Q: The target is a bacterial DUF2249 domain-containing protein: MTTSFAATVNATEYPPHLKHKVIFETFDGLKAGEAMLLVNDHDPMPLHYQFELERPGIYEWEYIEKGPEWFRIRIGRIDGSSANA

The starting nanobody is: QVQLVESGGGLVQPGGSLRLSCAASGFTIRDYWMYWVRQAPGKGPEWLSHMYSGEGSTKYTDSVKGRFTISRDNAKNTLYLQMNSLKPDDTAVYYCVAISDGKHEELYWGQGTQVTVSS

Co-folded model of the target and the binder:
């Protein structure tokens, strides 16, 4: 499993109302097979649910570091753009 | 005591319209991402639409774009979904979901309201 990332977003650098936009825009810019790194200061469980609701079948979610202080998540783009028509 | 209560579901013929309401208590909906989600029999939850916290910009999944309209009344603390041109495939339980994008991320679901589109 590769650990290289096409993009990195540290959610703590953004105001709350912009976090979702930045993260999803970054994800949507990935090519199939690419991944982004999400860095956060708490477990982003609601965001994970938002991905399942908004991008079902086209993302992967893998914790690289799972607290207690920092959470680093690999969010991978898989080829499945037709899966959510 | 946080509560989301959906209402306005029912039986409607194809081509018909319904307006769903989601009355929220225990929090201010302006400060949350508000979602409409549905679950048809034998399927997983399907995201339909959401309204962004604060300014209230909206997004829709392609299958409902142009037919469904999300809105809110901040004074009544209520979210709405206007559903037009309903199809049998729209038959599902419809849920209101609130998600906070704050430091203490919160997620709340309503109990759901049944929508049945059948002739």
């Amino acid at each position: 499993m590769t650990t290289s990332f096409a993009a990195t977003v540290n959610a703590t650098e953004y105001p709350p109302h912009l976090k979702h936009k930045v993260i999803f825009e970054t994800f949507d810019g990935l090519k199939a097979g690419e991944a982004m790194l999400l860095v956060n200061d708490h477990d982003p469980m609601p965001l994970h649910y938002q991905f399942e609701l908004e991008r079902p079948g086209i993302y992967e979610w893998e914790y690289i570091e799972k607290g207690p202080e920092w959470f680093r998540i690999r969010i991978g783009r898989i080829d499945g753009s037709s899966a959510n028509a | 005591q946080v509560q989301l209560v959906e209402s306005g579901g029912g039986l409607v013929q194809p081509g018909g319209s319904l307006r769903l309401s989601c009355a929220a208590s225990g929090f201010t909906i302006r400060d949350y991402w508000m979602y409409w989600v549905r679950q048809a029999p034998g399927k997983g939850p399907e995201w339909l639409s959401h309204m962004y916290s604060g300014e209230g910009s909206t997004k829709y999944t392609d299958s409902v774009k142009g037919r469904f309209t999300i809105s809110r009344d901040n004074a009544k603390n209520t979210l709405y979904l206007q559903m037009n041109s309903l199809k049998p495939d729209d038959t599902a339980v419809y849920y209101c979901v609130a998600i906070s994008d704050g430091k203490h991320e919160e997620l709340y679901w309503g109990q759901g309201t049944q929508v049945t589109v059948s002739s």

A: All structures and binding effects here are computed estimates, untested by experiment.

Q: Numbering the nanobody sequentially, what do D101→Y and E105→P in CDR3 do?

A: The starting design has no reliable pose, so neither residue has assignable contacts. Predicted affinity falls. The variant cannot be placed reliably either, leaving the drop unexplained.

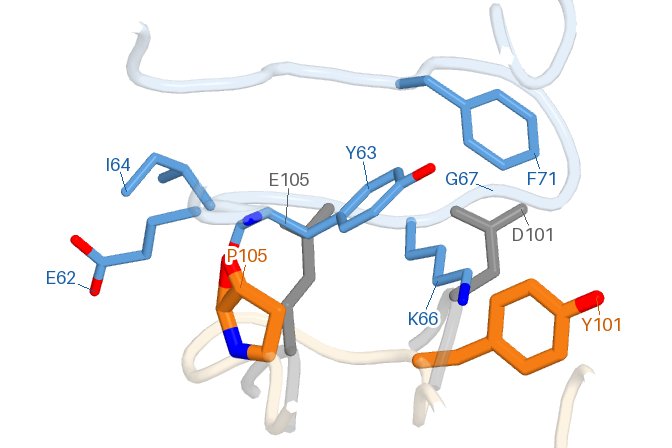
D101→Y and E105→P near target E62, Y63, I64 and F71, with old side chains in gray overlaid on the new pose, new ones orange and target residues blue. The close-ups each come from a single predicted structure, whose polar contacts are dashed; the description keeps to bonds found in a majority of the models.

Q: What about H104→S in CDR3?

A: The histidine's contacts are likewise unknown. Predicted affinity rises, and this variant becomes the working design. A pose now emerges in which S104 only grazes target P46, so the benefit may come from removing an awkward ring.

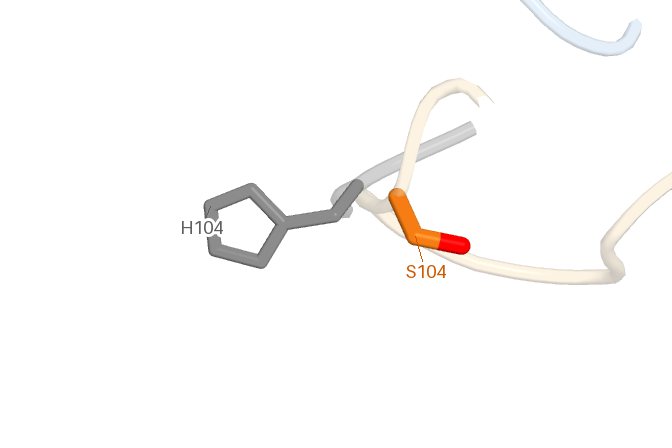
H104→S, with the old binder overlaid on the new pose.

Q: And Y52→F in CDR2 with I99→L in CDR3?

A: Y52 rests against target P16 and H17 and hydrogen-bonds to their backbone, while I99 contacts target P46, Y49 and Q50. Predicted affinity falls sharply, and the pose becomes uncertain. The missing hydroxyl or leucine's different branching could be responsible.

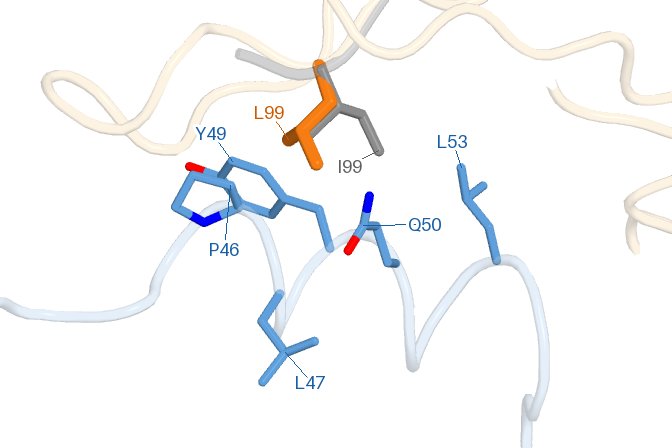
I99→L on the earlier pose, near target P46, Y49 and Q50.

Q: What does V97→D in CDR3 do?

A: V97 brushes target L53. The substitution brings a large fall in predicted affinity, with no dependable pose. Burying a charge beside that leucine is probably costly.

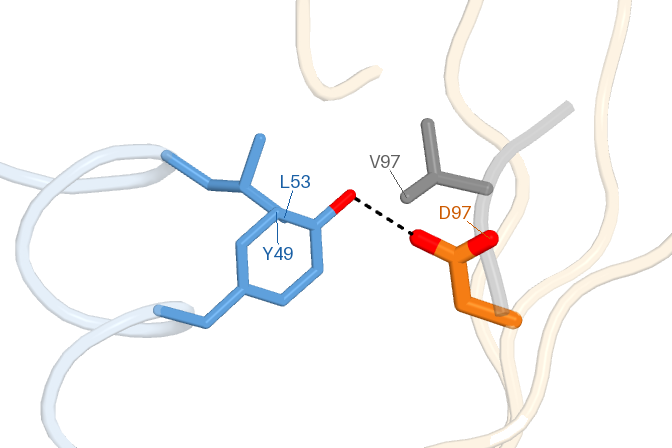
V97→D near target Y49 and L53.

Q: How does W33→H in CDR1 fare?

A: W33 lies against target H20. Predicted affinity falls steeply, and the binder has no clear placement. The smaller, more polar ring may cover H20 poorly.

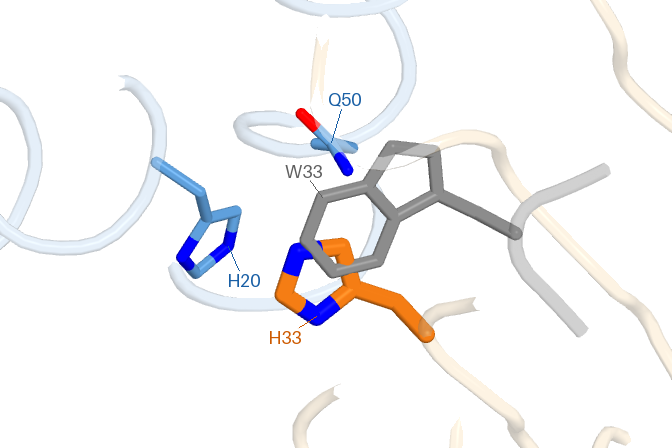
W33→H near target H20 and Q50.

Q: What about Y52→K?

A: This removes the tyrosine that packs against and hydrogen-bonds to target P16 and H17. Predicted affinity falls a long way, leaving no trustworthy pose. A flexible, charged chain probably cannot replace a flat ring tipped with a hydroxyl.

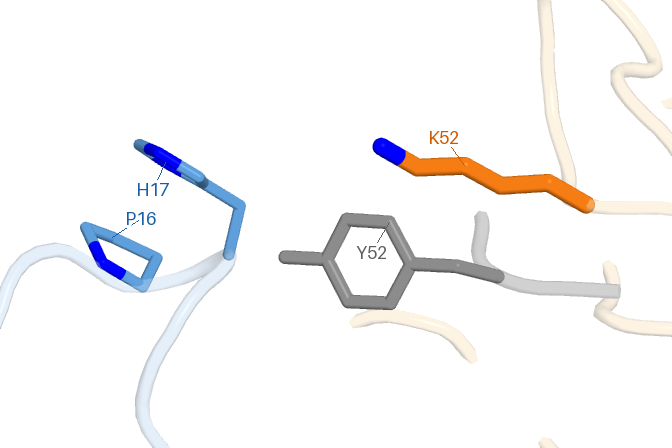
Y52→K near target P16 and H17.

Q: What happens with W33→M plus E106→W in CDR3?

A: W33 contacts target H20, and E106 just reaches target Y49. Predicted affinity rises greatly, and both substitutions join the working design. M33 keeps the H20 contact, while W106 lies against target M45, P46 and Y49, a largely nonpolar patch that should suit an indole.

The pose also shifts. Binder Y52 leaves target H17, hydrogen-bonds to H20 and packs against H20 and K21, while binder Y35 loses its packing against target Q50. The added nonpolar burial plausibly helps, but neither substitution can be credited alone.

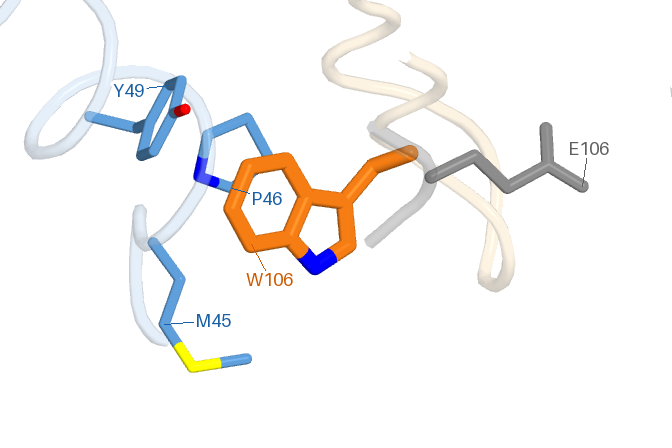
E106→W near target M45, P46 and Y49, with the old binder overlaid on the new pose.

Q: And M33→N?

A: M33 sits against target H20. Predicted affinity falls heavily, and the pose is unresolved. Short, polar asparagine probably lacks the reach and packing surface of methionine or tryptophan.

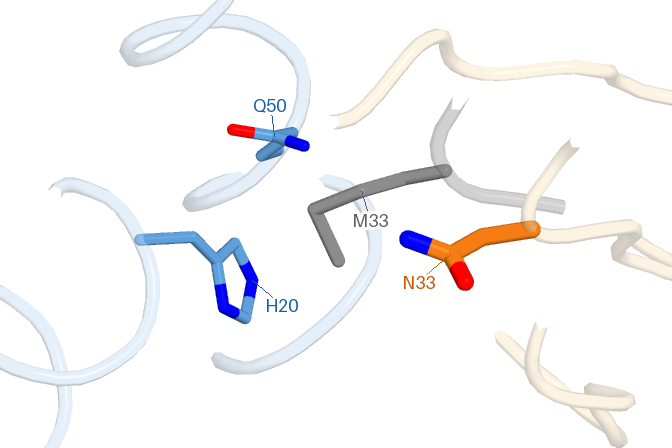
M33→N near target H20 and Q50.

Q: What does I99→H do?

A: I99 now touches target Y49 and Q50. There is a large fall in predicted affinity, with no reliable pose. A flat, polar ring may fit badly where compact, nonpolar isoleucine sits.

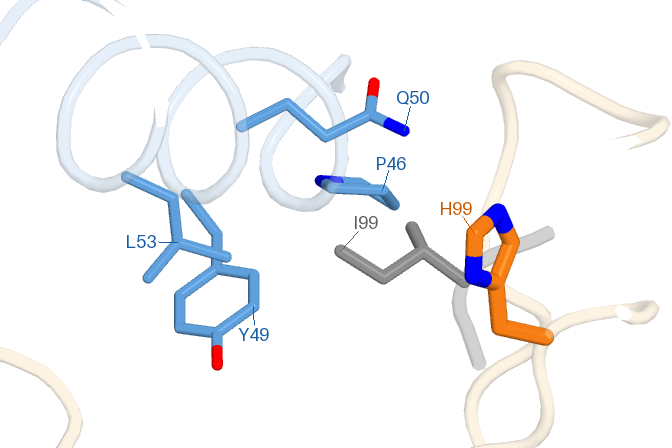
I99→H near target P46, Y49, Q50 and L53.

Q: How about Y35→Q in CDR1?

A: Y35 hydrogen-bonds to target Q50 and E54 and leans on L53 and E54. Predicted affinity falls sharply, and placement becomes uncertain. Glutamine can form hydrogen bonds, but probably cannot match the ring's reach and packing.

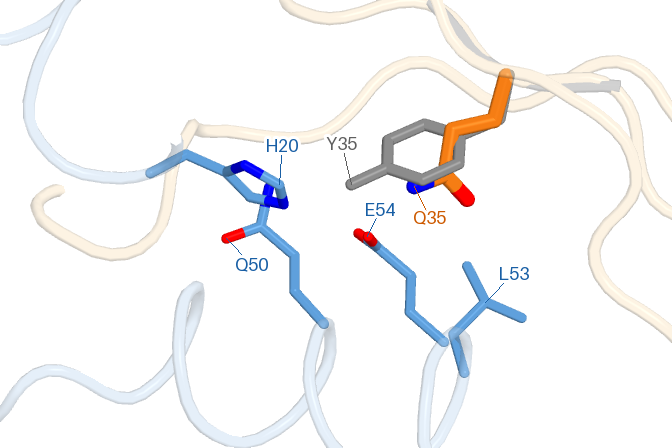
Y35→Q on the earlier pose, near target Q50, L53 and E54.

Q: What comes of G102→E in CDR3?

A: G102 has no consistent contact with the target. Predicted affinity rises, so the working design takes on E102. It packs against target P16 with no salt bridge evident, suggesting a gain from added contact surface or a less flexible loop.

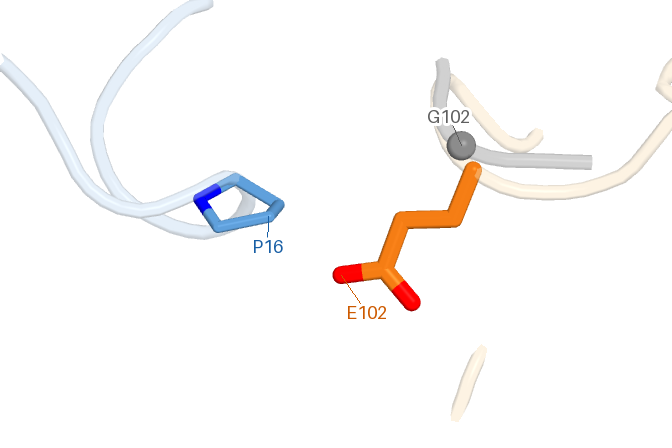
G102→E near target P16.

Q: And S57→G in CDR2?

A: S57 skims target K21. Predicted affinity is essentially unchanged, and the working design keeps serine. Glycine makes no lasting contact, so that light touch seems to matter little.

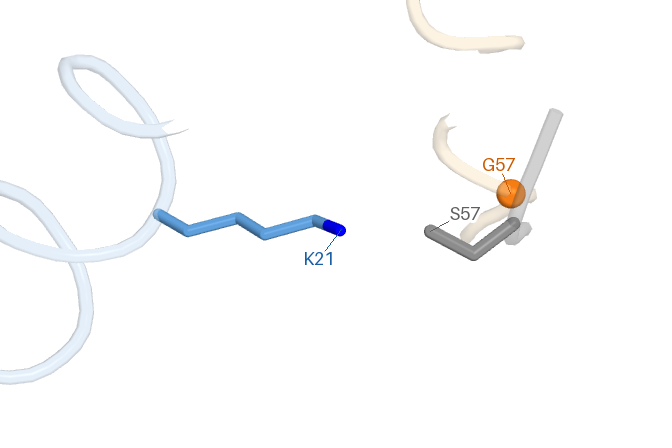
S57→G near target K21.

Q: How does Y35→M fare?

A: Y35 supplies hydrogen bonds to target Q50 and E54, plus packing against L53 and E54. Predicted affinity falls steeply, without a dependable pose. Methionine is nonpolar but lacks the hydroxyl. Taken with the glutamine variant, this suggests the site needs packing and hydrogen bonding together.

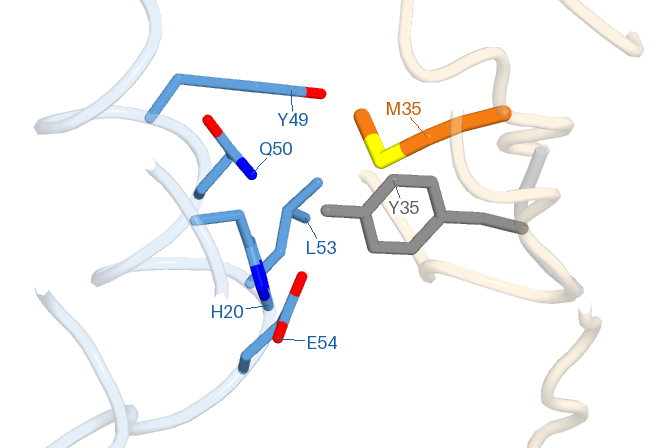
Y35→M near target Q50, L53 and E54.

Q: What about L107→W in CDR3?

A: L107 rests on target Y49. The variant shows a large fall in predicted affinity and cannot be placed confidently. Tryptophan may be too bulky for the space leucine fills.

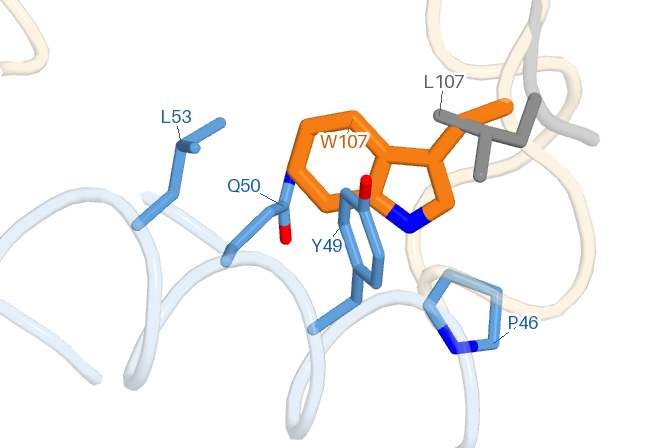
L107→W on the earlier pose, near target P46, Y49, Q50 and L53.

Q: What does M33→L do?

A: The methionine contacts target H20. Predicted affinity falls greatly, although leucine still packs against H20, so the contacts do not explain the loss. Shape may matter, since leucine, like asparagine and histidine, lacks methionine's slender, flexible chain and tryptophan's broad face.

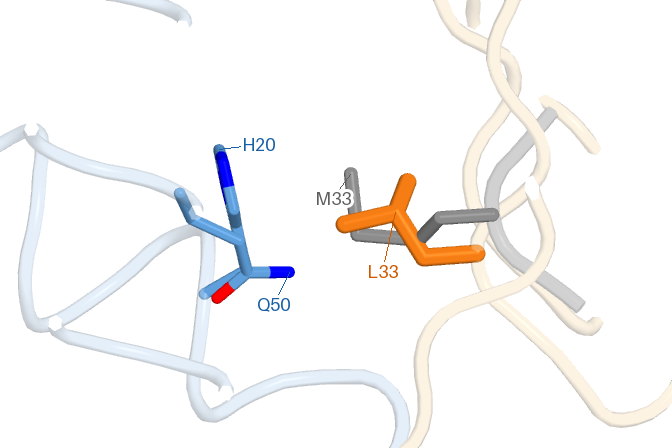
M33→L near target H20 and Q50.

Q: And S57→G together with L107→D?

A: S57 lightly touches target K21, and L107 lies against target Y49. Predicted affinity falls sharply, with no clear pose. Because S57→G alone is about neutral, L107→D is the likely cause, presumably by replacing nonpolar packing with a short, charged side chain.

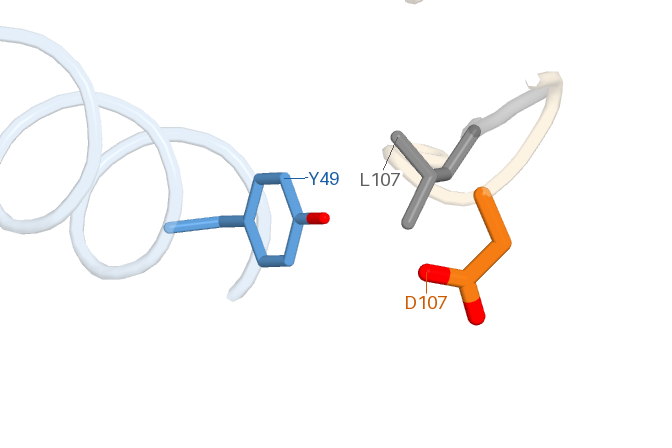
L107→D on the earlier pose, near target Y49.

Q: Which design comes out best overall?

A: The one carrying W33→M, G102→E, H104→S and E106→W. Its predicted affinity is far above the starting design's, and its interface is modelled with confidence.

Its sequence is: QVQLVESGGGLVQPGGSLRLSCAASGFTIRDYMMYWVRQAPGKGPEWLSHMYSGEGSTKYTDSVKGRFTISRDNAKNTLYLQMNSLKPDDTAVYYCVAISDEKSEWLYWGQGTQVTVSS

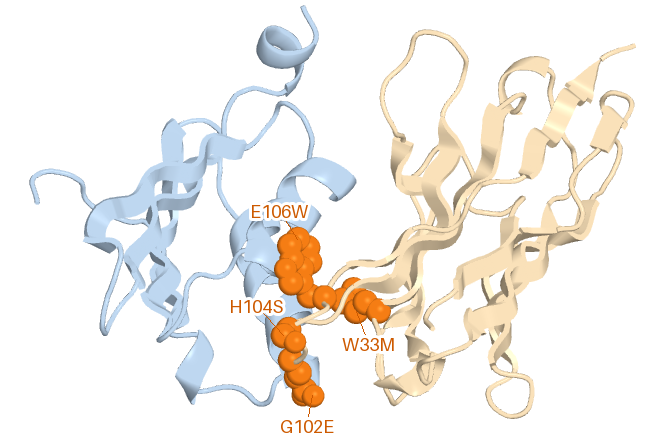
The final complex, with the target pale blue, the binder pale orange and side chains that differ from the start as orange spheres.

Q: What does this target want from a binder?

A: The predictions favor nonpolar and aromatic cover along the target helix bearing M45, P46, Y49 and L53. Binder W106 spans the first three, I99 and L107 pack against Y49, and framework W109 hydrogen-bonds to it. Framework V37 and W47 cover target L53, while binder Y35 combines packing there with hydrogen bonds to target Q50 and E54.

On the target helix running through P16, H20 and K21, they favor binder Y52 for its ring and hydrogen bond, M33 against H20, and E102 against P16. Serine is preferred to histidine at binder position 104, while 57 tolerates serine or glycine.

In the binder, the predictions argue against aspartate at 97 or 107, tryptophan at 107, histidine at 99, lysine at 52, glutamine or methionine at 35, and histidine, asparagine or leucine at 33. A nonpolar side chain appears to help only where its shape also fits.